# A nanobody interface with a bacterial four-helix bundle protein

The starting design is a nanobody (VHH) that sits across two loops of a bacterial four-helix bundle protein and the helix ends beside them. Its structures and all the binding outcomes below are computed predictions, with no measured affinities behind them.

Target sequence: MNQQELEDRLIYFAADIVNFIEMLPATTAGKHFAGQLVRSGTSPALNYGEARGAESRKDFIHKNKVVLKELRESLIALKIIKIVKLIYGDQFLLNKLLKESDELVSIFVATLKSLGGK

Starting design: EVQLVESGGGVVQPGGSLRLSCAASGFTISDNYMYWYRQAAGIERELIARISTSGDTAYVDSVKGRFTISRDNSENTMYLQMNSLRAEDTGLYYCAKLRRDSGGKVTAFIWGQGTLVTVSS

Folding the sequences together gives this model.
């Protein structure tokens, strides 16, 4: 997978997150996770886009670490939402996002291992 | 007034087919995520299929490949084509949409009255 394909994949993930948070209920928990996910679910695409323009290896590695952190936060939030059954209806989108966030975490773990053995 | 009316249920033999309709009024069906649920006796309603505003479809594994959700925007109607029906498909079938307040926040589901499908030999 080249860098452009990965960036596009992160953009589609962010779009799915934006659609998903609109299905969360107007409760304290729903508003909390909507706010968390709008940030953690969209940040990966933005940080990866900046990483592609990095002029140093150190900056590139740092941006990829931020991407991984945000993806892990999104995955955990989605897992909590599933466990407490916080959504009204669209389990299909929730399950898609759970799968995609887990796959993206694995990709960035492998990318960072390749870049610095960490 | 928002209403959903299901029709097309009936009695059918295993392996048979039925087409369910969900006529919508008071809103535009293509502007909404639309859902099919079913309820067998003694259990909770089960989400089985969804069509998104862009027309993307999704199904639970137990009906994938046998059921097809679609819509006709000119008639403001959603459909569920059910093929290769099994005894386990017996139940009350509902269409549903999300209810949103004036700020766009989800507050509930809106349900139809349901249409009964019985699969028996």
């Amino acid at each position: 997978m080249n860098q452009q394909e990965l960036e596009d994949r992160l953009i589609y993930f962010a779009a799915d997150i934006v659609n998903f948070i609109e299905m969360l209920p107007a409760t304290t928990a729903g508003k909390h996770f909507a706010g968390q996910l709008v940030r953690s679910g969209t940040s990966p695409a933005l940080n990866y886009g900046e990483a592609r323009g990095a002029e140093s290896r150190k900056d590139f590695i740092h941006k990829n670490k931020v991407v991984l952190k945000e993806l892990r936060e999104s995955l955990i939030a989605l897992k909590i939402i599933k466990i407490v059954k916080l959504i009204y209806g669209d389990q299909f989108l929730l399950n898609k996002l759970l799968k995609e966030s887990d796959e993206l975490v694995s990709i960035f773990v492998a990318t960072l291992k390749s870049l610095g053995g960490k | 007034e928002v209403q959903l009316v299901e029709s097309g249920g009936g009695v059918v033999q295993p392996g048979g087919s039925l087409r369910l309709s969900c006529a919508a009024s008071g809103f535009t069906i293509s502007d909404n995520y639309m859902y099919w649920y079913r309820q067998a006796a003694g259990i909770e309603r089960e989400l089985i299929a969804r069509i998104s505003t862009s027309g993307d479809t999704a199904y639970v594994d137990s009906v994938k490949g046998r059921f097809t959700i679609s819509r006709d925007n000119s008639e403001n109607t959603m459909y569920l084509q059910m093929n290769s029906l099994r005894a386990e498909d017996t139940g009350l079938y509902y269409c549903a949409k999300l209810r949103r307040d004036s700020g766009g926040k989800v507050t509930a589901f809106i349900w139809g009255q349901g249409t009964l499908v019985t699969v028996s030999s």

Numbering runs sequentially along each chain and follows no antibody scheme. Around one target loop, binder residues Y33, L98 and V106 rest on M23, K105 lies against A26, and R100 hydrogen-bonds to the backbone of E22. Along the other, binder residues V106, T107, F109 and Y35 cover Y88 to D90, and R50 forms a salt bridge with D90. The target's nearby F92 is surrounded by the binder's L47, R50, A58 and V60.

Each candidate is made from, and compared with, the best design so far, called the template. All changes are in the binder.

## Contacts around the two target loops

After V to I at position 106, the binder is predicted to lose affinity relative to the template. This CDR3 valine touches both M23 and Y88 of the target, and there may be little room for an extra carbon. The candidate cannot be placed reliably, so its contacts are unknown.

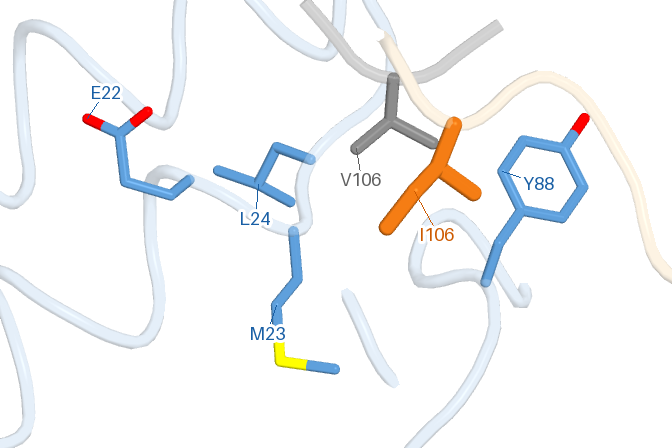
V to I at position 106 near target E22, M23, L24 and Y88, with the old side chain gray, the new one orange and target residues blue. Throughout, dashed lines are the polar contacts of just the one model drawn; the text follows the consensus of the predictions, so the two can differ.

Should R to Y at position 100 and K to L at position 105 be made together, recognition is expected to deteriorate sharply. The changes remove two positive charges, from the arginine bonded to the target's E22 backbone and the lysine beside its A26. No dependable binding mode emerges, and the loss cannot be assigned to either change.

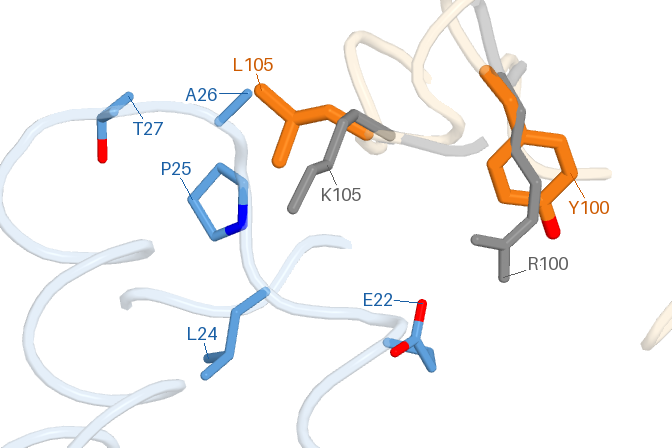
R to Y at position 100 and K to L at position 105, overlaid on the template's pose, with target E22 and L24 to T27.

For R to I at position 50, the predicted effect on binding is strongly unfavorable. The CDR2 arginine pairs with the target's D90 and lies against F92. Isoleucine cannot form that salt bridge, which is a likely cause, although the candidate's placement is uncertain.

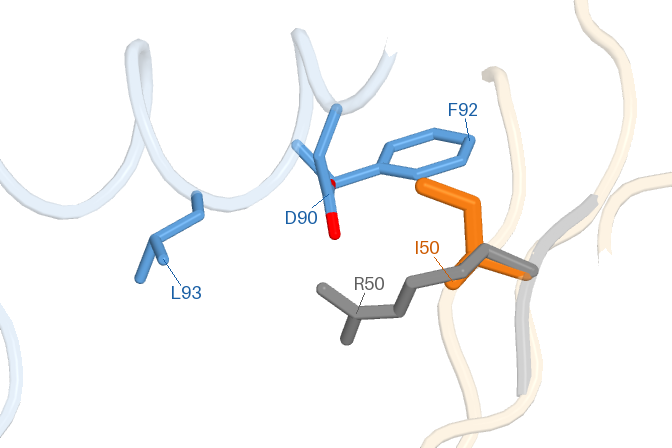
R to I at position 50, overlaid on the template's pose, with target D90, F92 and L93.

A to G at position 58 is predicted to be far worse. The alanine's methyl group meets the target's F92. Glycine removes that group and may loosen the CDR2 backbone, but there is no trustworthy complex to separate these explanations.

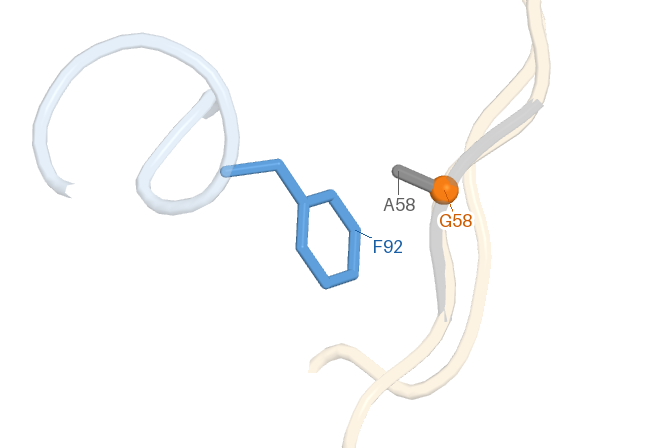
A to G at position 58, overlaid on the template's pose, with target F92.

After V to L at position 106, modelled affinity falls, and the binding mode is unresolved. Leucine and isoleucine branch differently, yet both fare worse than valine, suggesting that size is the constraint between the target's M23 and Y88.

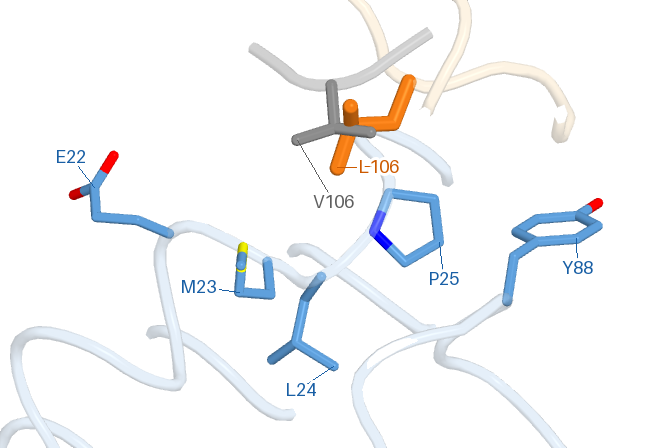
V to L at position 106, with target E22 to P25 and Y88.

Should T to I at position 107 be made, recognition is predicted to deteriorate. The threonine makes a backbone hydrogen bond with the target's Y88, which isoleucine could in principle keep. With no reliable geometry for the candidate, the contacts do not explain the loss.

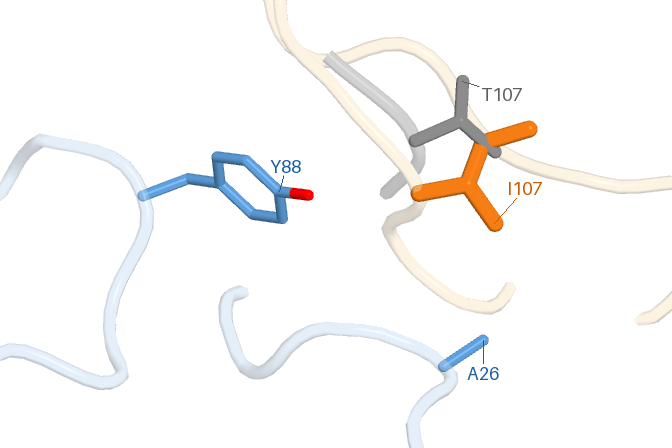
T to I at position 107, with target A26 and Y88.

When Y to K at position 35 is evaluated, the computed effect is strongly unfavorable. The CDR1 tyrosine lies over the target's G89 and D90. Lysine might seem a good partner for the aspartate, but it yields no convincing complex, and a flexible charged chain is probably a poor substitute for a flat ring.

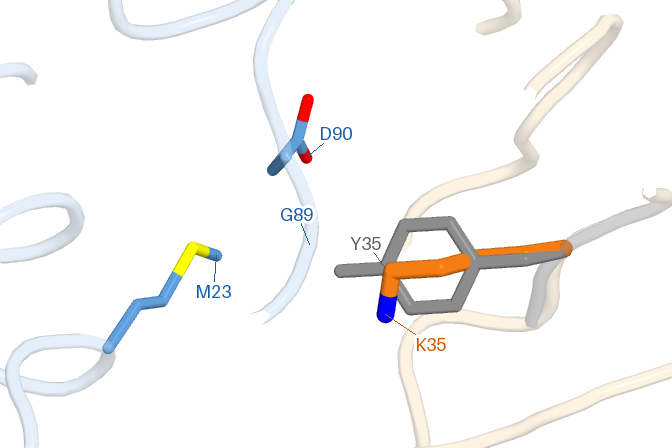
Y to K at position 35, overlaid on the template's pose, with target M23, G89 and D90.

## CDR3 and the surface around target F92

K to W at position 105 is predicted to be far better, and this candidate becomes the template. Lysine reaches only the target's A26, whereas tryptophan spreads over L24, P25 and A26 in the loop and K31 and A34 in the adjoining helix. The binder's V106 also gains a backbone-to-backbone hydrogen bond with L24. The broad indole plausibly buries nonpolar surface while holding CDR3 against the loop.

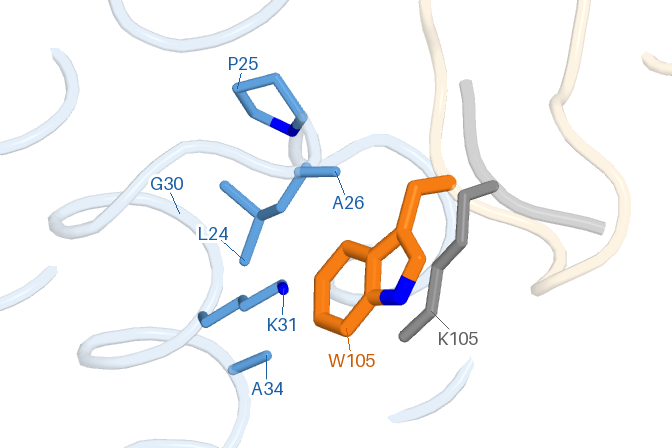
K to W at position 105, with target L24, P25, A26, G30, K31 and A34.

After T to A at position 107 and A to G at position 108, the binder shows a predicted gain in affinity, and both changes are carried forward. Position 107 gives up its hydrogen bond to the target's Y88 and keeps no stable contact, while position 108 only grazes Y88 before and after. The contacts do not account for the gain. Smaller residues may let CDR3 settle more easily, but neither change can be credited alone.

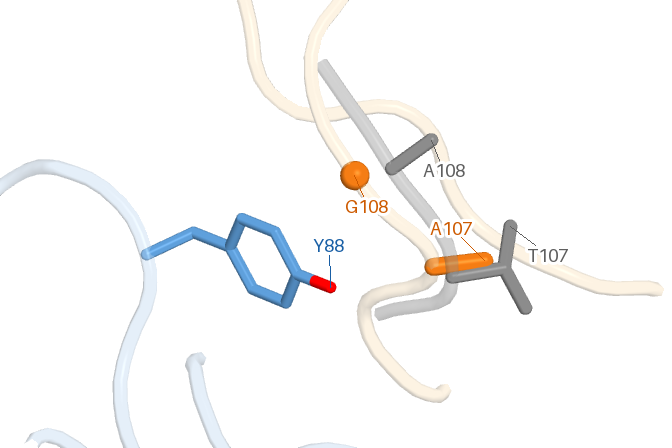
T to A at position 107 and A to G at position 108, with target Y88.

Should W to R at position 105 be made, recognition is expected to deteriorate greatly. Arginine still reaches the target's A26 and K31 but loses L24, P25 and A34. A new backbone hydrogen bond between the binder's V106 and A26 apparently cannot make up for the lost ring, and the template keeps tryptophan.

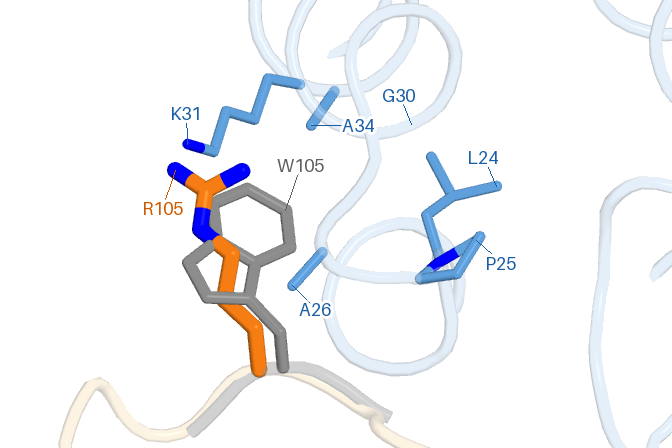
W to R at position 105, with target L24, P25, A26, G30, K31 and A34.

For A to V at position 58, the prediction is unfavorable. Valine still touches the target's F92, but the binder's R50 loses its close packing against D90, perhaps through crowding. Since glycine also fares worse, alanine seems about the size this site accepts.

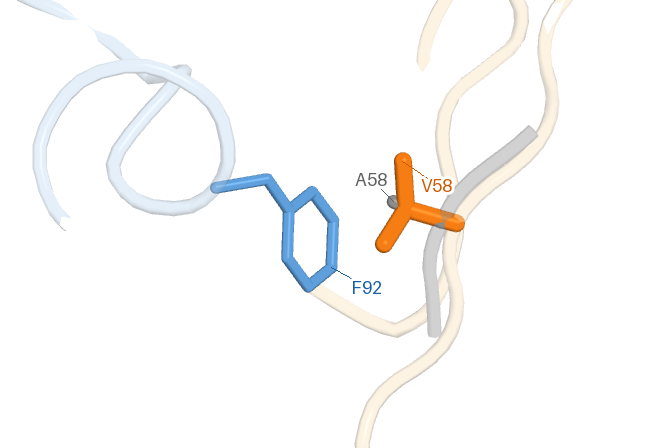
A to V at position 58, with target F92.

F to M at position 109 is computed to be better and joins the template. Both side chains lie against the target's Y88 and G89, so the contacts offer no clear reason. The flexible methionine may simply follow the loop's contour more closely.

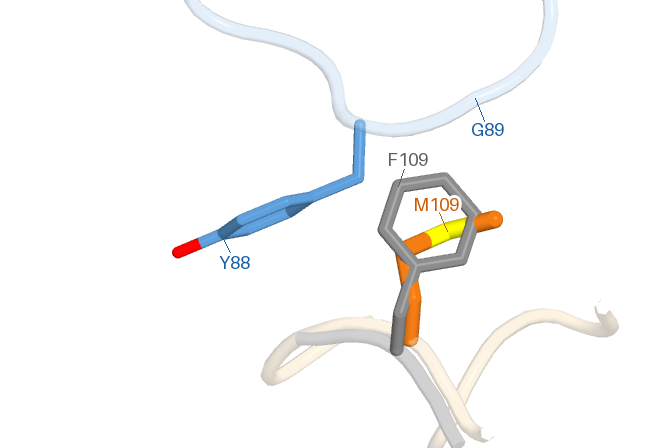
F to M at position 109, with target Y88 and G89.

## CDR3 along target E22 to A34

After W to R at position 105, now in the template carrying M109, the binder shows a large predicted loss in affinity. Arginine again retains only the target's A26 and K31. This time the binder's V106 loses its backbone bond to L24 as it gains one to A26, suggesting a shift in how CDR3 sits.

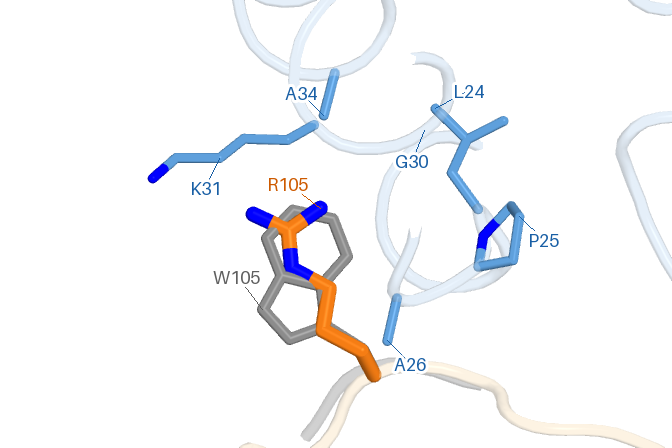
W to R at position 105, with target L24 to A26, G30, K31 and A34.

Should W to L at position 105 be made, modelled recognition deteriorates. Leucine touches only the target's A26, and the binder's V106 again trades L24 for A26 as its backbone partner. A hydrogen bond that the template now has between its Y35 and the target's D90 also disappears. Hydrophobicity without the indole's reach appears insufficient.

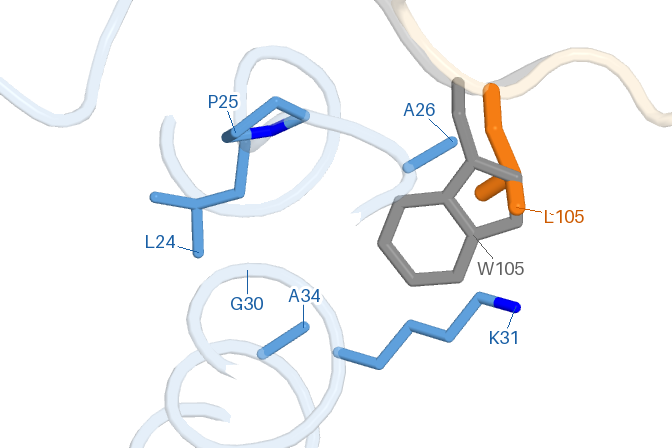
W to L at position 105, with target L24 to A26, G30, K31 and A34.

When R to D at position 100 is evaluated, the predicted effect is strongly unfavorable. Aspartate is short, cannot donate arginine's hydrogen bond to the target's E22 backbone, and may be repelled by that glutamate. This remains an inference, since the candidate has no well-defined placement.

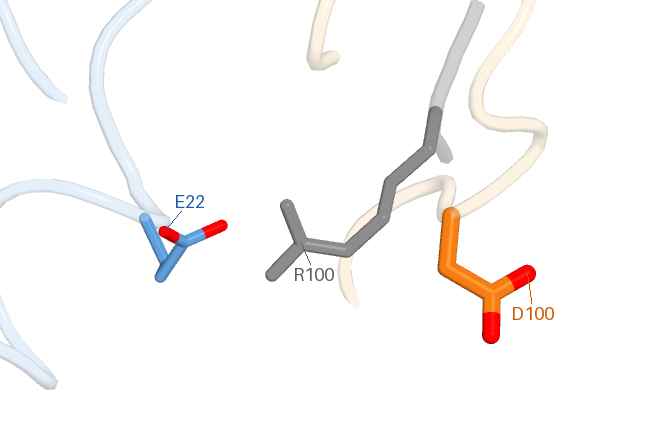
R to D at position 100, overlaid on the template's pose, with target E22.

## CDR1 and CDR3 along target Y88 to D90

Y to L at position 35 is predicted to be far worse. Leucine keeps contact with the target's G89 but loses both the packing and the hydrogen bond with D90. The binder's Y33 now touches D90, apparently without replacing what the ring and hydroxyl supplied.

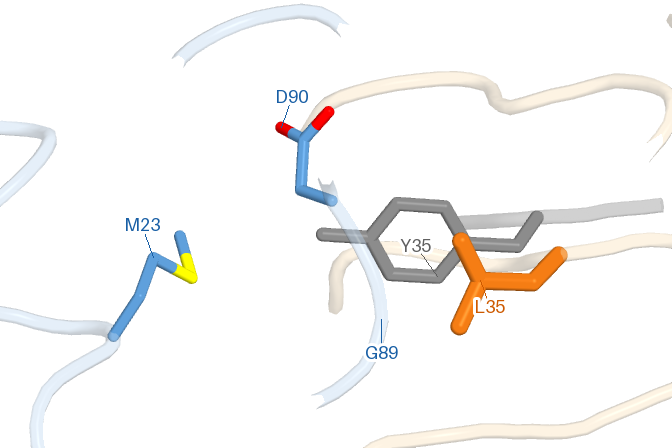
Y to L at position 35, with target M23, G89 and D90.

After G to Y at position 108, the binder is expected to lose affinity. Glycine brushes the target's Y88, while tyrosine finds no lasting partner. Elsewhere, the binder's Y35 loses its hydrogen bond to D90, and its L98 and M109 come away from the target's M23 and G89, respectively. The added bulk probably displaces neighboring parts of the interface.

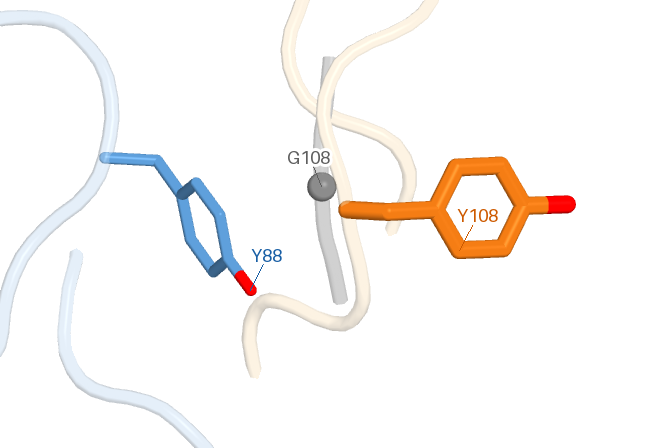
G to Y at position 108, with target Y88.

Should V to R at position 106 be made, predicted recognition deteriorates severely. Valine sits against the target's M23 and Y88 with its backbone bonded to L24. The candidate's own contacts are uncertain, but a long, charged side chain is unlikely to suit a site that disfavors even leucine and isoleucine.

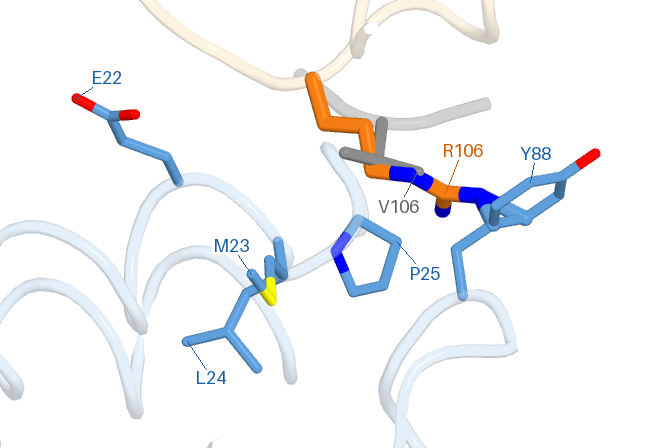
V to R at position 106, with target E22 to P25 and Y88.

For Y to H at position 35 together with A to G at position 107, the computed effect is strongly unfavorable. Histidine only skims the target's D90, losing the hydrogen bond and the G89 contact, and glycine loses the faint contact alanine now makes with Y88. The result agrees with the other changes at position 35, though added flexibility at position 107 may also contribute.

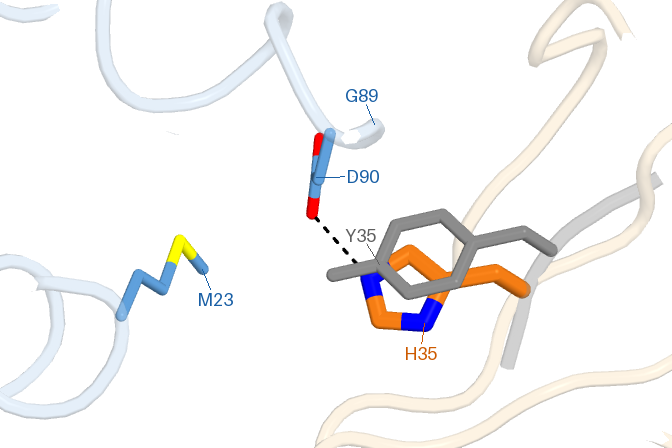
Y to H at position 35, with target M23, G89 and D90.

## The interface as a whole

The best design of the series carries K to W at position 105, T to A at position 107, A to G at position 108 and F to M at position 109. It is predicted to bind far better than the starting design, and its interface is modelled with confidence.

Final design: EVQLVESGGGVVQPGGSLRLSCAASGFTISDNYMYWYRQAAGIERELIARISTSGDTAYVDSVKGRFTISRDNSENTMYLQMNSLRAEDTGLYYCAKLRRDSGGWVAGMIWGQGTLVTVSS

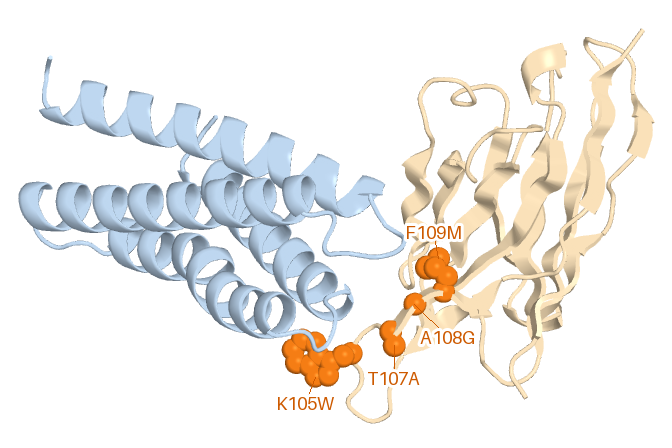
The final complex, with the target pale blue, the binder pale orange and side chains that differ from the start as orange spheres.

Against this target, the predictions favor a broad aromatic side chain, tryptophan, at binder position 105, spanning the target's L24 to A26 loop and the adjoining helix. They favor compact nonpolar residues where space seems limited: valine at position 106 against M23 and Y88, and alanine at position 58 against F92. The preferred polar anchors are the binder's R50 and Y35 on the target's D90, and its R100 on the E22 backbone. Beside the target's Y88, the small alanine and glycine pair at positions 107 and 108 is favored, followed by a flexible methionine at position 109.

The predictions argue against a narrower or smaller side chain at position 105, added bulk at positions 58, 106 or 108, glycine at position 58, and replacements that give up the hydrogen bonds or salt bridge of the polar anchors.